Interviewer: The target is an integron-associated effector binding protein domain-containing protein from Bacillota.

Target sequence: MQTIIIVLDPGELVNPDLDLRYCVPDRIAELTNDSIRDNGYDYIDTEEHKPGPLMGIWLETEDAGENWPAVLNILQMEKFRGNDLSKSAKIYISDHEADDIENCVLVYPQ

Starting minibinder: QNSDEKIRKYISFLKRVIEDLEEQIALIKSGKGGKRMRKKGAKYIESALRKIRKLRKKIKALLRELRQ

Folding the sequences together gives this model.
Amino acid sequence: MQTIIIVLDPGELVNPDLDLRYCVPDRIAELTNDSIRDNGYDYIDTEEHKPGPLMGIWLETEDAGENWPAVLNILQMEKFRGNDLSKSAKIYISDHEADDIENCVLVYPQ
Amino acid sequence: QNSDEKIRKYISFLKRVIEDLEEQIALIKSGKGGKRMRKKGAKYIESALRKIRKLRKKIKALLRELRQ
């Protein structure tokens, strides 16, 4: 399994909402017919002078390099809890199971 | 006014993050919890408690900002 991580900064959102940790991966799985599936969430510490925490949404899929553009497209086409997540989200990928962003490659924004 | 409303929404969000972290700690201690949280176990609890302390300090600072 390969990894896609959506990183949200609640301080950049119009409507920061914990439901995002569930409704985002649920909708992605629905729209991709479970080819991109929910793999949990966690909060990511920021540097001491930055707003935090960030919200990390882990997704699993067979080919992250092929499938991550579908994730971005969904964030661009739909609002989640009133937020346009594509405005501030970052997307990281890995060709293996990755537990943190340090072992992943940033693919959005380019 | 819009700035104060944004800060209040953010404070409310941070308080809910603290609640979520506290719930996950309790679930892990009872042998339950989400997929990622269960894998980490005690390491998750230690990290979560540290995050809760940082969040409480952040909320306090934001509340001071609102009173100015």

Designer: Every structure and every effect on binding here is a computed prediction about the interface, not a measurement.

Interviewer: The first mutant carries L14->M, L21->A and K40->Q. Binder L14 grazes target G52 and P53, L21 rests on target Y43, and K40 forms a salt bridge with target D42. Good or bad for binding?

Designer: Bad, the prediction says. M14 settles against target G52 and P53, but A21 and Q40 hold no lasting contact. Losing the packing and the charge pair probably outweighs that gain, so the starting design remains the current lead.

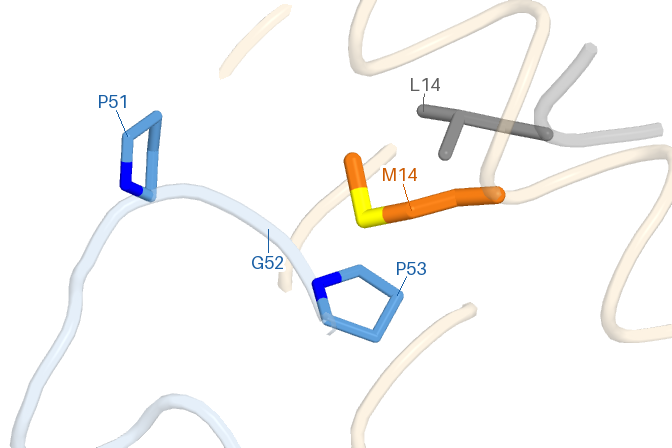
Binder L14->M beside target P51, G52 and P53, with the old side chain gray, the new one orange and target residues blue. Throughout, dashed lines are the polar contacts of just the one model drawn; the text counts only contacts that most of the models share.

Interviewer: Binder L55 lies against target P53, and K58 brushes target P51. Is the effect of L55->F with K58->I positive, negative or null?

Designer: Null, as modelled. F55 keeps the contact with target P53, and I58 leans on target P51. Extra hydrophobic surface against these prolines seems to buy little.

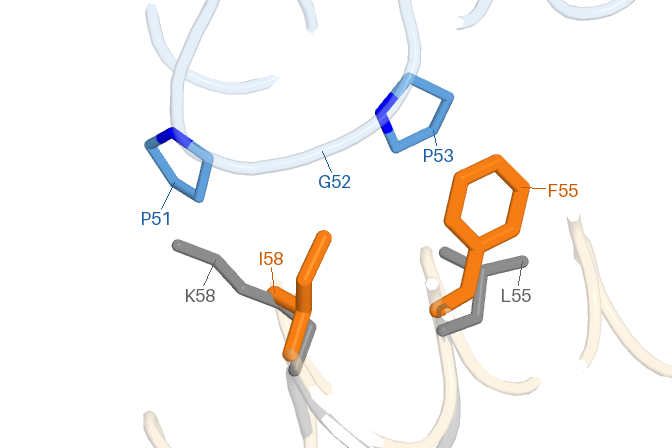
Binder L55->F and K58->I with target P51, G52 and P53.

Interviewer: Binder K9 skims target V14 and P16, and Q24 just reaches target Y41. True or false: K9->Q with Q24->N would boost affinity.

Designer: True, predicted affinity goes up, and this becomes the current lead. Q9 packs against target P16, and N24 hydrogen bonds to target Y41. The shorter amide may sit at a better distance from that tyrosine, though either substitution could be responsible.

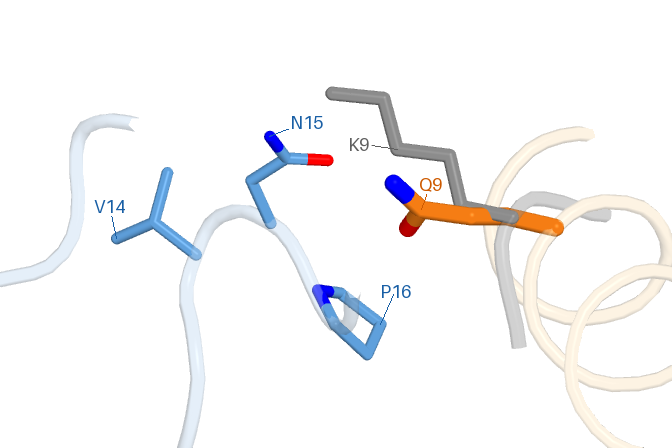
Binder K9->Q with target V14, N15 and P16.

Interviewer: Binder R16 rests on target L18, and Y44 grazes target D42. Binder D20 forms a salt bridge with target R21 and hydrogen bonds with target Y41 and Y43. Say what R16->K, D20->E and Y44->V do to the interaction.

Designer: They loosen the modelled interaction sharply. E20 keeps those partners, but K16 hardly reaches target L18 and V44 makes no stable contact. The salt bridges from binder R36 to target D99 and binder K40 to target D42 also go, although R36 finds other acidic partners. That rearrangement may contribute to the loss.

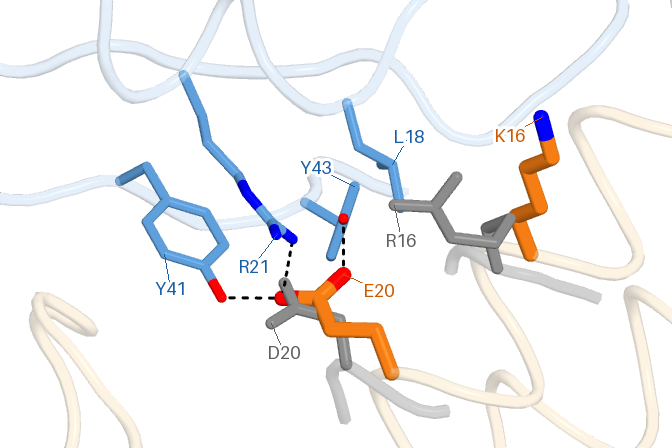
Binder D20->E and R16->K with target L18, R21, Y41 and Y43.

Interviewer: Binder L21 sits against target Y43. Explain how L21->I changes binding.

Designer: It leaves predicted binding as is. I21 also packs against target Y43, suggesting that this ring accepts either shape of hydrophobic side chain.

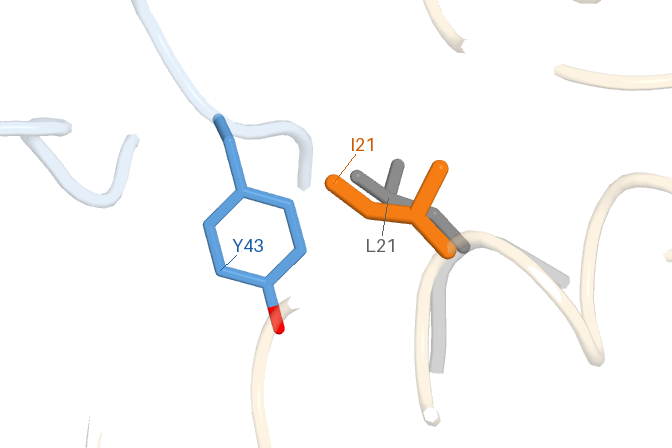
Binder L21->I with target Y43.

Interviewer: Binder F13 nestles among target P10, P16, D17 and L18, while V17 touches target Y43. Is F13->S with V17->A harmful or helpful?

Designer: Very harmful, according to the prediction. Neither small residue keeps a steady contact, and the binder shifts on the target. Removing so much nonpolar bulk probably unseats the first helix, though I can't divide the blame between the substitutions.

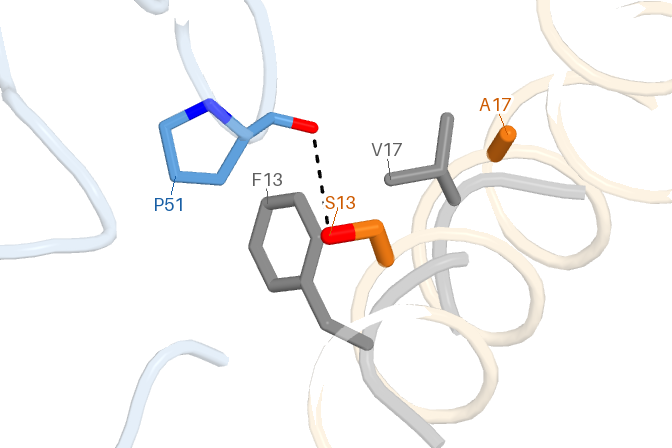
Binder F13->S and V17->A with target P51, the earlier binder overlaid on the mutant's pose.

Interviewer: Back to binder R16, which rests on target L18. Good or bad for binding: R16->F?

Designer: Neither, as computed. F16 lies against target L18 too. The ring presumably stands in for the hydrocarbon stretch of arginine, and the positive charge looks dispensable.

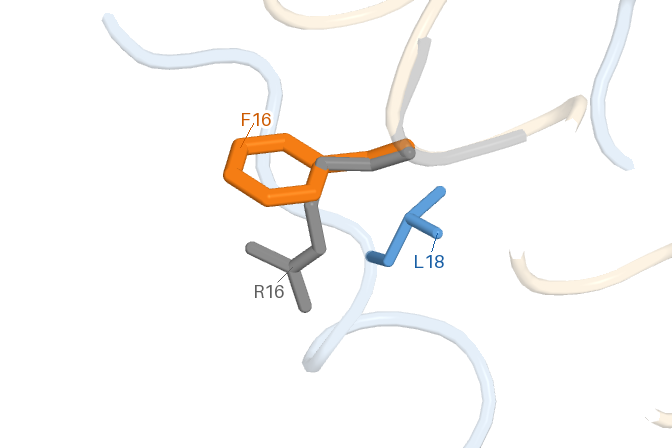
Binder R16->F with target L18.

Interviewer: Binder Q9 touches target P16, R36 lies on target W58 and pairs with target D99, and K40 pairs with target D42. Is the effect of Q9->L, R36->M and K40->I positive, negative or null?

Designer: Strongly negative for predicted affinity. None of the new side chains stays in contact. Hydrophobic residues cannot replace salt bridges, so the second helix likely loses its hold on these target acids.

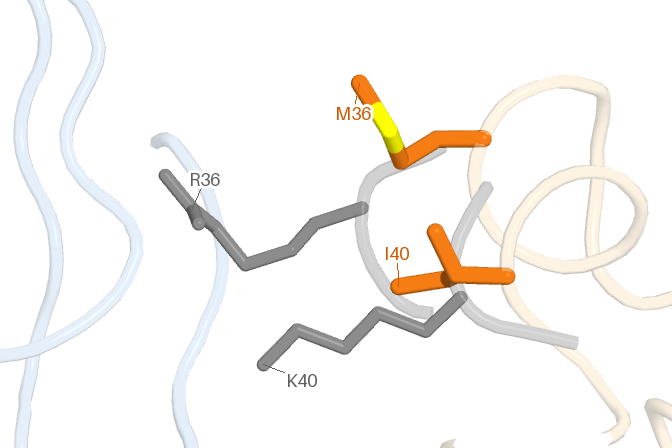
Binder R36->M and K40->I, the earlier binder overlaid on the mutant's pose, with no target residue near enough to draw.

Interviewer: Binder D20 engages target R21, Y41 and Y43, and L55 meets target P53. True or false: D20->E with L55->I would boost affinity.

Designer: False; predicted affinity stays level. Both new residues keep those partners. Binder Y10 and L14 gain some packing, while binder K58 loses its hydrogen bond to the backbone of target K50, so small gains and losses may cancel.

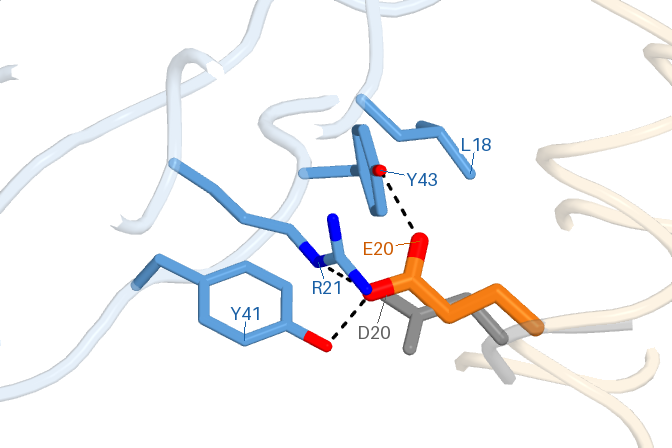
Binder D20->E with target L18, R21, Y41 and Y43.

Interviewer: Binder Q9 sits against target P16. Say what Q9->L alone does to the interaction.

Designer: Nothing notable; the modelled interaction holds, though L9 only skims target V14 and P16. That points to R36->M, K40->I or both as the likelier cause of the drop when all three came together.

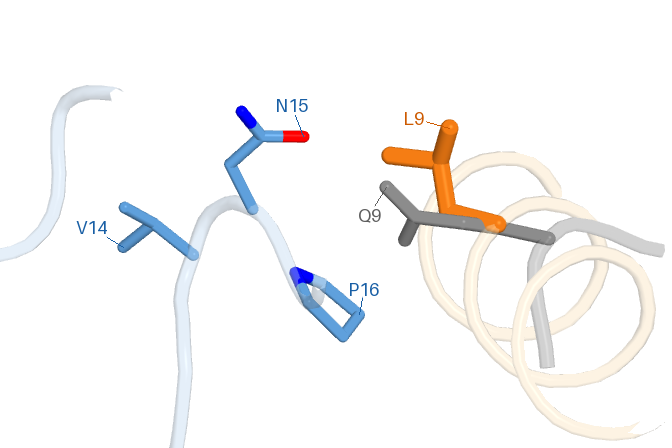
Binder Q9->L with target V14, N15 and P16.

Interviewer: Binder D20 bonds with target R21, Y41 and Y43, N24 hydrogen bonds to target Y41, and Y44 brushes target D42. Briefly, how do D20->F, N24->L and Y44->H change binding?

Designer: They erode predicted binding severely. The binder can no longer be placed reliably, so I can't describe new contacts. Plausibly the trouble is that phenylalanine and leucine offer no polar partner for the target's arginine and tyrosine hydroxyls.

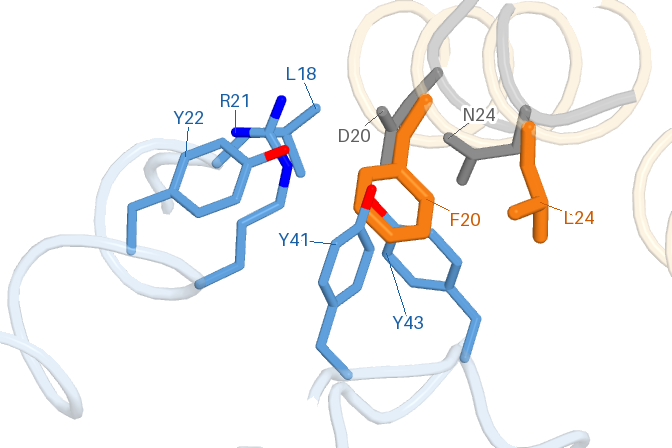
Binder D20->F and N24->L overlaid on the earlier pose, with target L18, R21, Y22, Y41 and Y43.

Interviewer: Now D20->E comes alone, at that same cluster of target R21, Y41 and Y43. Harmful or helpful?

Designer: Harmful, the prediction suggests. E20 retains the salt bridge and hydrogen bonds, so the contacts don't explain it. The extra methylene may make the fit less comfortable, although no net cost shows when L55->I accompanies it.

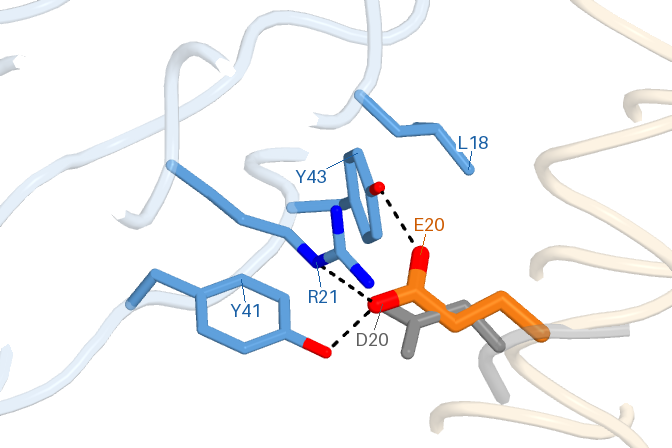
Binder D20->E with target L18, R21, Y41 and Y43.

Interviewer: Binder N2 has no regular partner, F13 sits among target P10, P16, D17 and L18, and K54 pairs with target D45. Good or bad for binding: N2->T, F13->Y and K54->R?

Designer: Good, as predicted, and all three pass into the current lead. Y13 keeps most of the packing and adds a hydrogen bond to the backbone of target P53. R54 preserves the salt bridge, and T2 stays unengaged. The new hydroxyl is a tempting explanation, but no mutant isolates it.

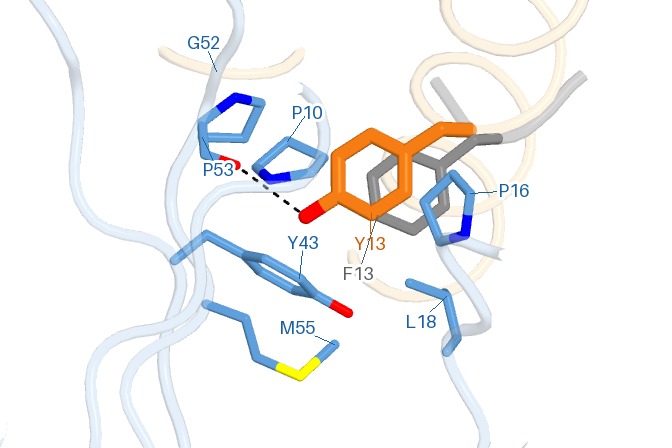
Binder F13->Y with target P10, P16, L18, Y43, G52, P53 and M55.

Interviewer: Binder Y13 now contacts target P10, P16, L18 and P53. Binder R16 touches target L18 and bonds to the backbone of target P16, and L55 meets target P53. True or false: Y13->R, R16->K and L55->F would boost affinity.

Designer: False; computed affinity stays level. R13 keeps only target P10 and K16 grazes target L18, while F55 spreads across target D45 and P53. Gains there may offset the losses, so a ring at binder position 13 is not indispensable in every setting.

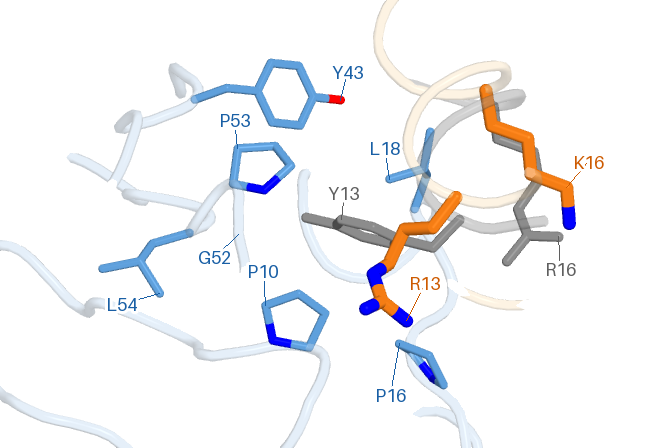
Binder Y13->R and R16->K with target P10, P16, L18, Y43, G52, P53 and L54.

Interviewer: Binder L14 lightly touches target G52 and P53, and D20 sits among target L18, R21, Y41 and Y43. Say what L14->V with D20->W does to the interaction.

Designer: It greatly loosens the predicted interaction, and no dependable bound arrangement emerges. A bulky indole probably cannot fit or bond where the small carboxylate does. That echoes the mutant containing D20->F, though L14->V may contribute.

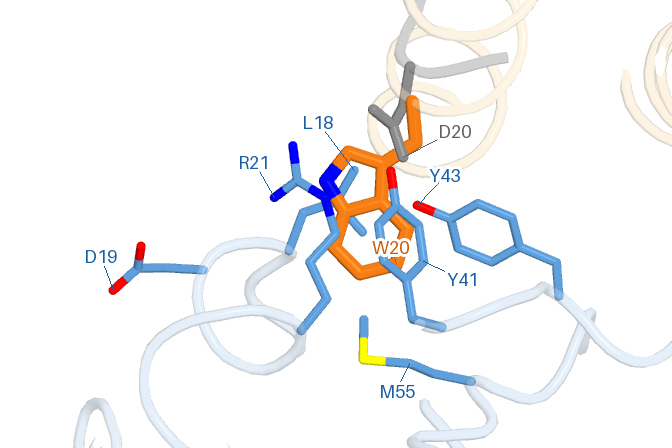
Binder D20->W overlaid on the earlier pose, with target L18, D19, R21, Y41, Y43 and M55.

Interviewer: Binder K58 hydrogen bonds to the backbone of target K50. How does K58->D change binding?

Designer: It boosts predicted binding and joins the current lead. D58 tucks against target P51 and hydrogen bonds to the backbone of target G52. A short hydrogen bond acceptor seems to suit this loop, and nearby target K50 may favor the reversed charge. Binder K6 and Q9 also gain hydrogen bonds along target L13 to N15, while binder Y10 loses some contacts.

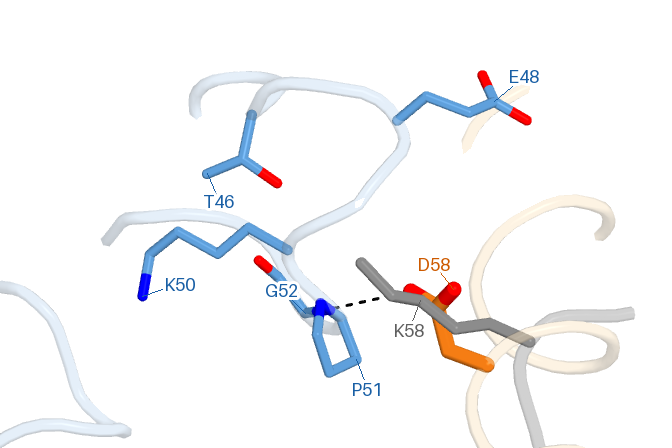
Binder K58->D with target T46, E48, K50, P51 and G52.

Interviewer: In the current lead, D4 and M37 have no lasting contact, and R16 only brushes target L18. Are D4->K, R16->D and M37->H harmful or helpful?

Designer: Neither, going by the prediction. K4 remains unengaged, D16 meets target L18, and H37 packs against target Y41 and bonds to its backbone. Binder R54 trades its bonds to target T46 for a salt bridge with target D45. These changes may balance out, and position 16 again looks permissive.

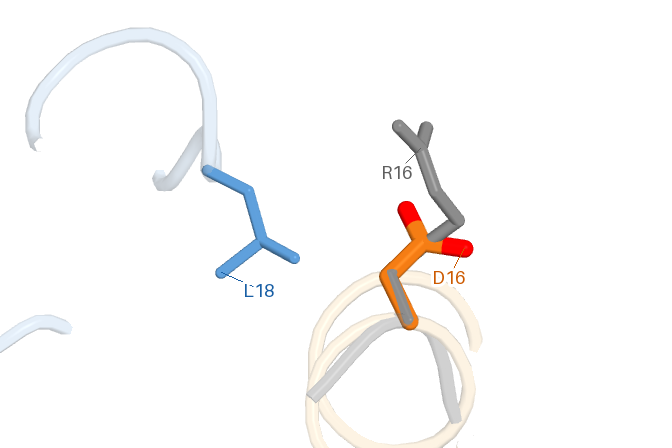
Binder R16->D with target L18.

Interviewer: Binder R54 hydrogen bonds to the backbone of target T46, E47 and K50, and to that threonine's side chain. Good or bad for binding: R54->V?

Designer: Neither, as modelled, even though V54 loses all of those bonds. Perhaps bonds to a flexible loop gain little over bonds to water. A well-connected residue need not be an essential one.

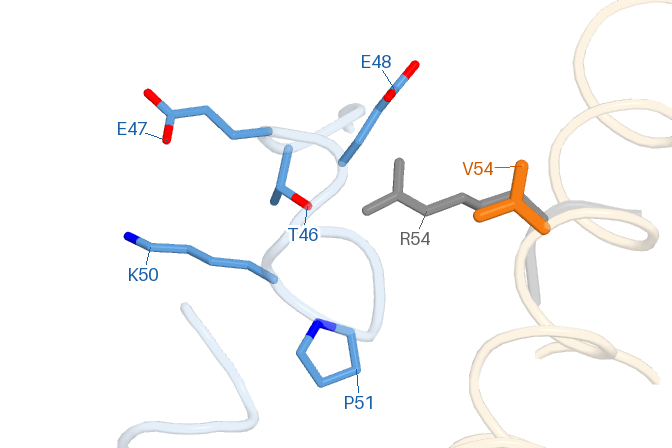
Binder R54->V with target T46, E47, E48, K50 and P51.

Interviewer: Binder K51 lies along target Y43 and forms a salt bridge with target D45. Is the effect of K51->H positive, negative or null?

Designer: Null, in the prediction. H51 packs against both residues and hydrogen bonds to target D45 and the backbone of target Y43, which likely makes up for the salt bridge. The current lead keeps its lysine.

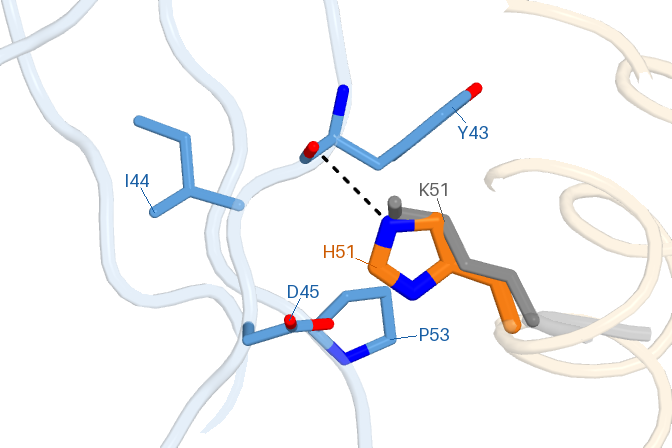
Binder K51->H with target Y43, I44, D45 and P53.

Interviewer: Which design comes out best overall?

Designer: The current lead, carrying N2->T, K9->Q, F13->Y, Q24->N, K54->R and K58->D. It is predicted to bind far better than the starting design, with a confidently modelled interface.

Final sequence: QTSDEKIRQYISYLKRVIEDLEENIALIKSGKGGKRMRKKGAKYIESALRKIRRLRKDIKALLRELRQ

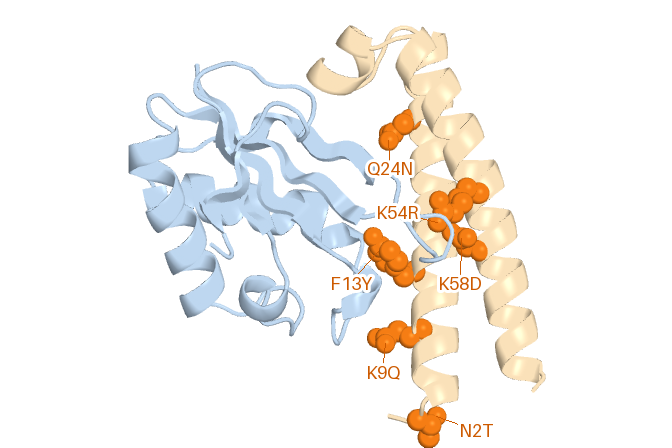
The whole final complex, with the target pale blue, the binder pale orange and side chains that differ from the start as orange spheres.

Interviewer: So what does this target want from a binder?

Designer: On the binder's first helix, the predictions favor aspartate at 20, facing target R21, Y41 and Y43, with asparagine at 24 also bonding to target Y41. They favor a large side chain at 13, tyrosine in the best design, against target P10, P16 and L18, and aliphatic residues at 17 and 21 against target Y43.

On the second helix, they favor positive residues at 36 and 40, opposite target D99 and D42. On the third, aspartate at 58 beside target P51 and G52 is the one predicted gain traced to a single substitution. Binder positions 9, 16, 51 and 54 tolerate the alternatives tried alone, and 55 appears to accept several hydrophobic shapes.

The predictions argue against bulky aromatics at 20, where even glutamate can cost something. They also disfavor shrinking 13 and 17 together, and replacing the charges at 36 and 40 with hydrophobic residues. Apart from glutamate, those warnings come from combined substitutions, so each position's share remains uncertain.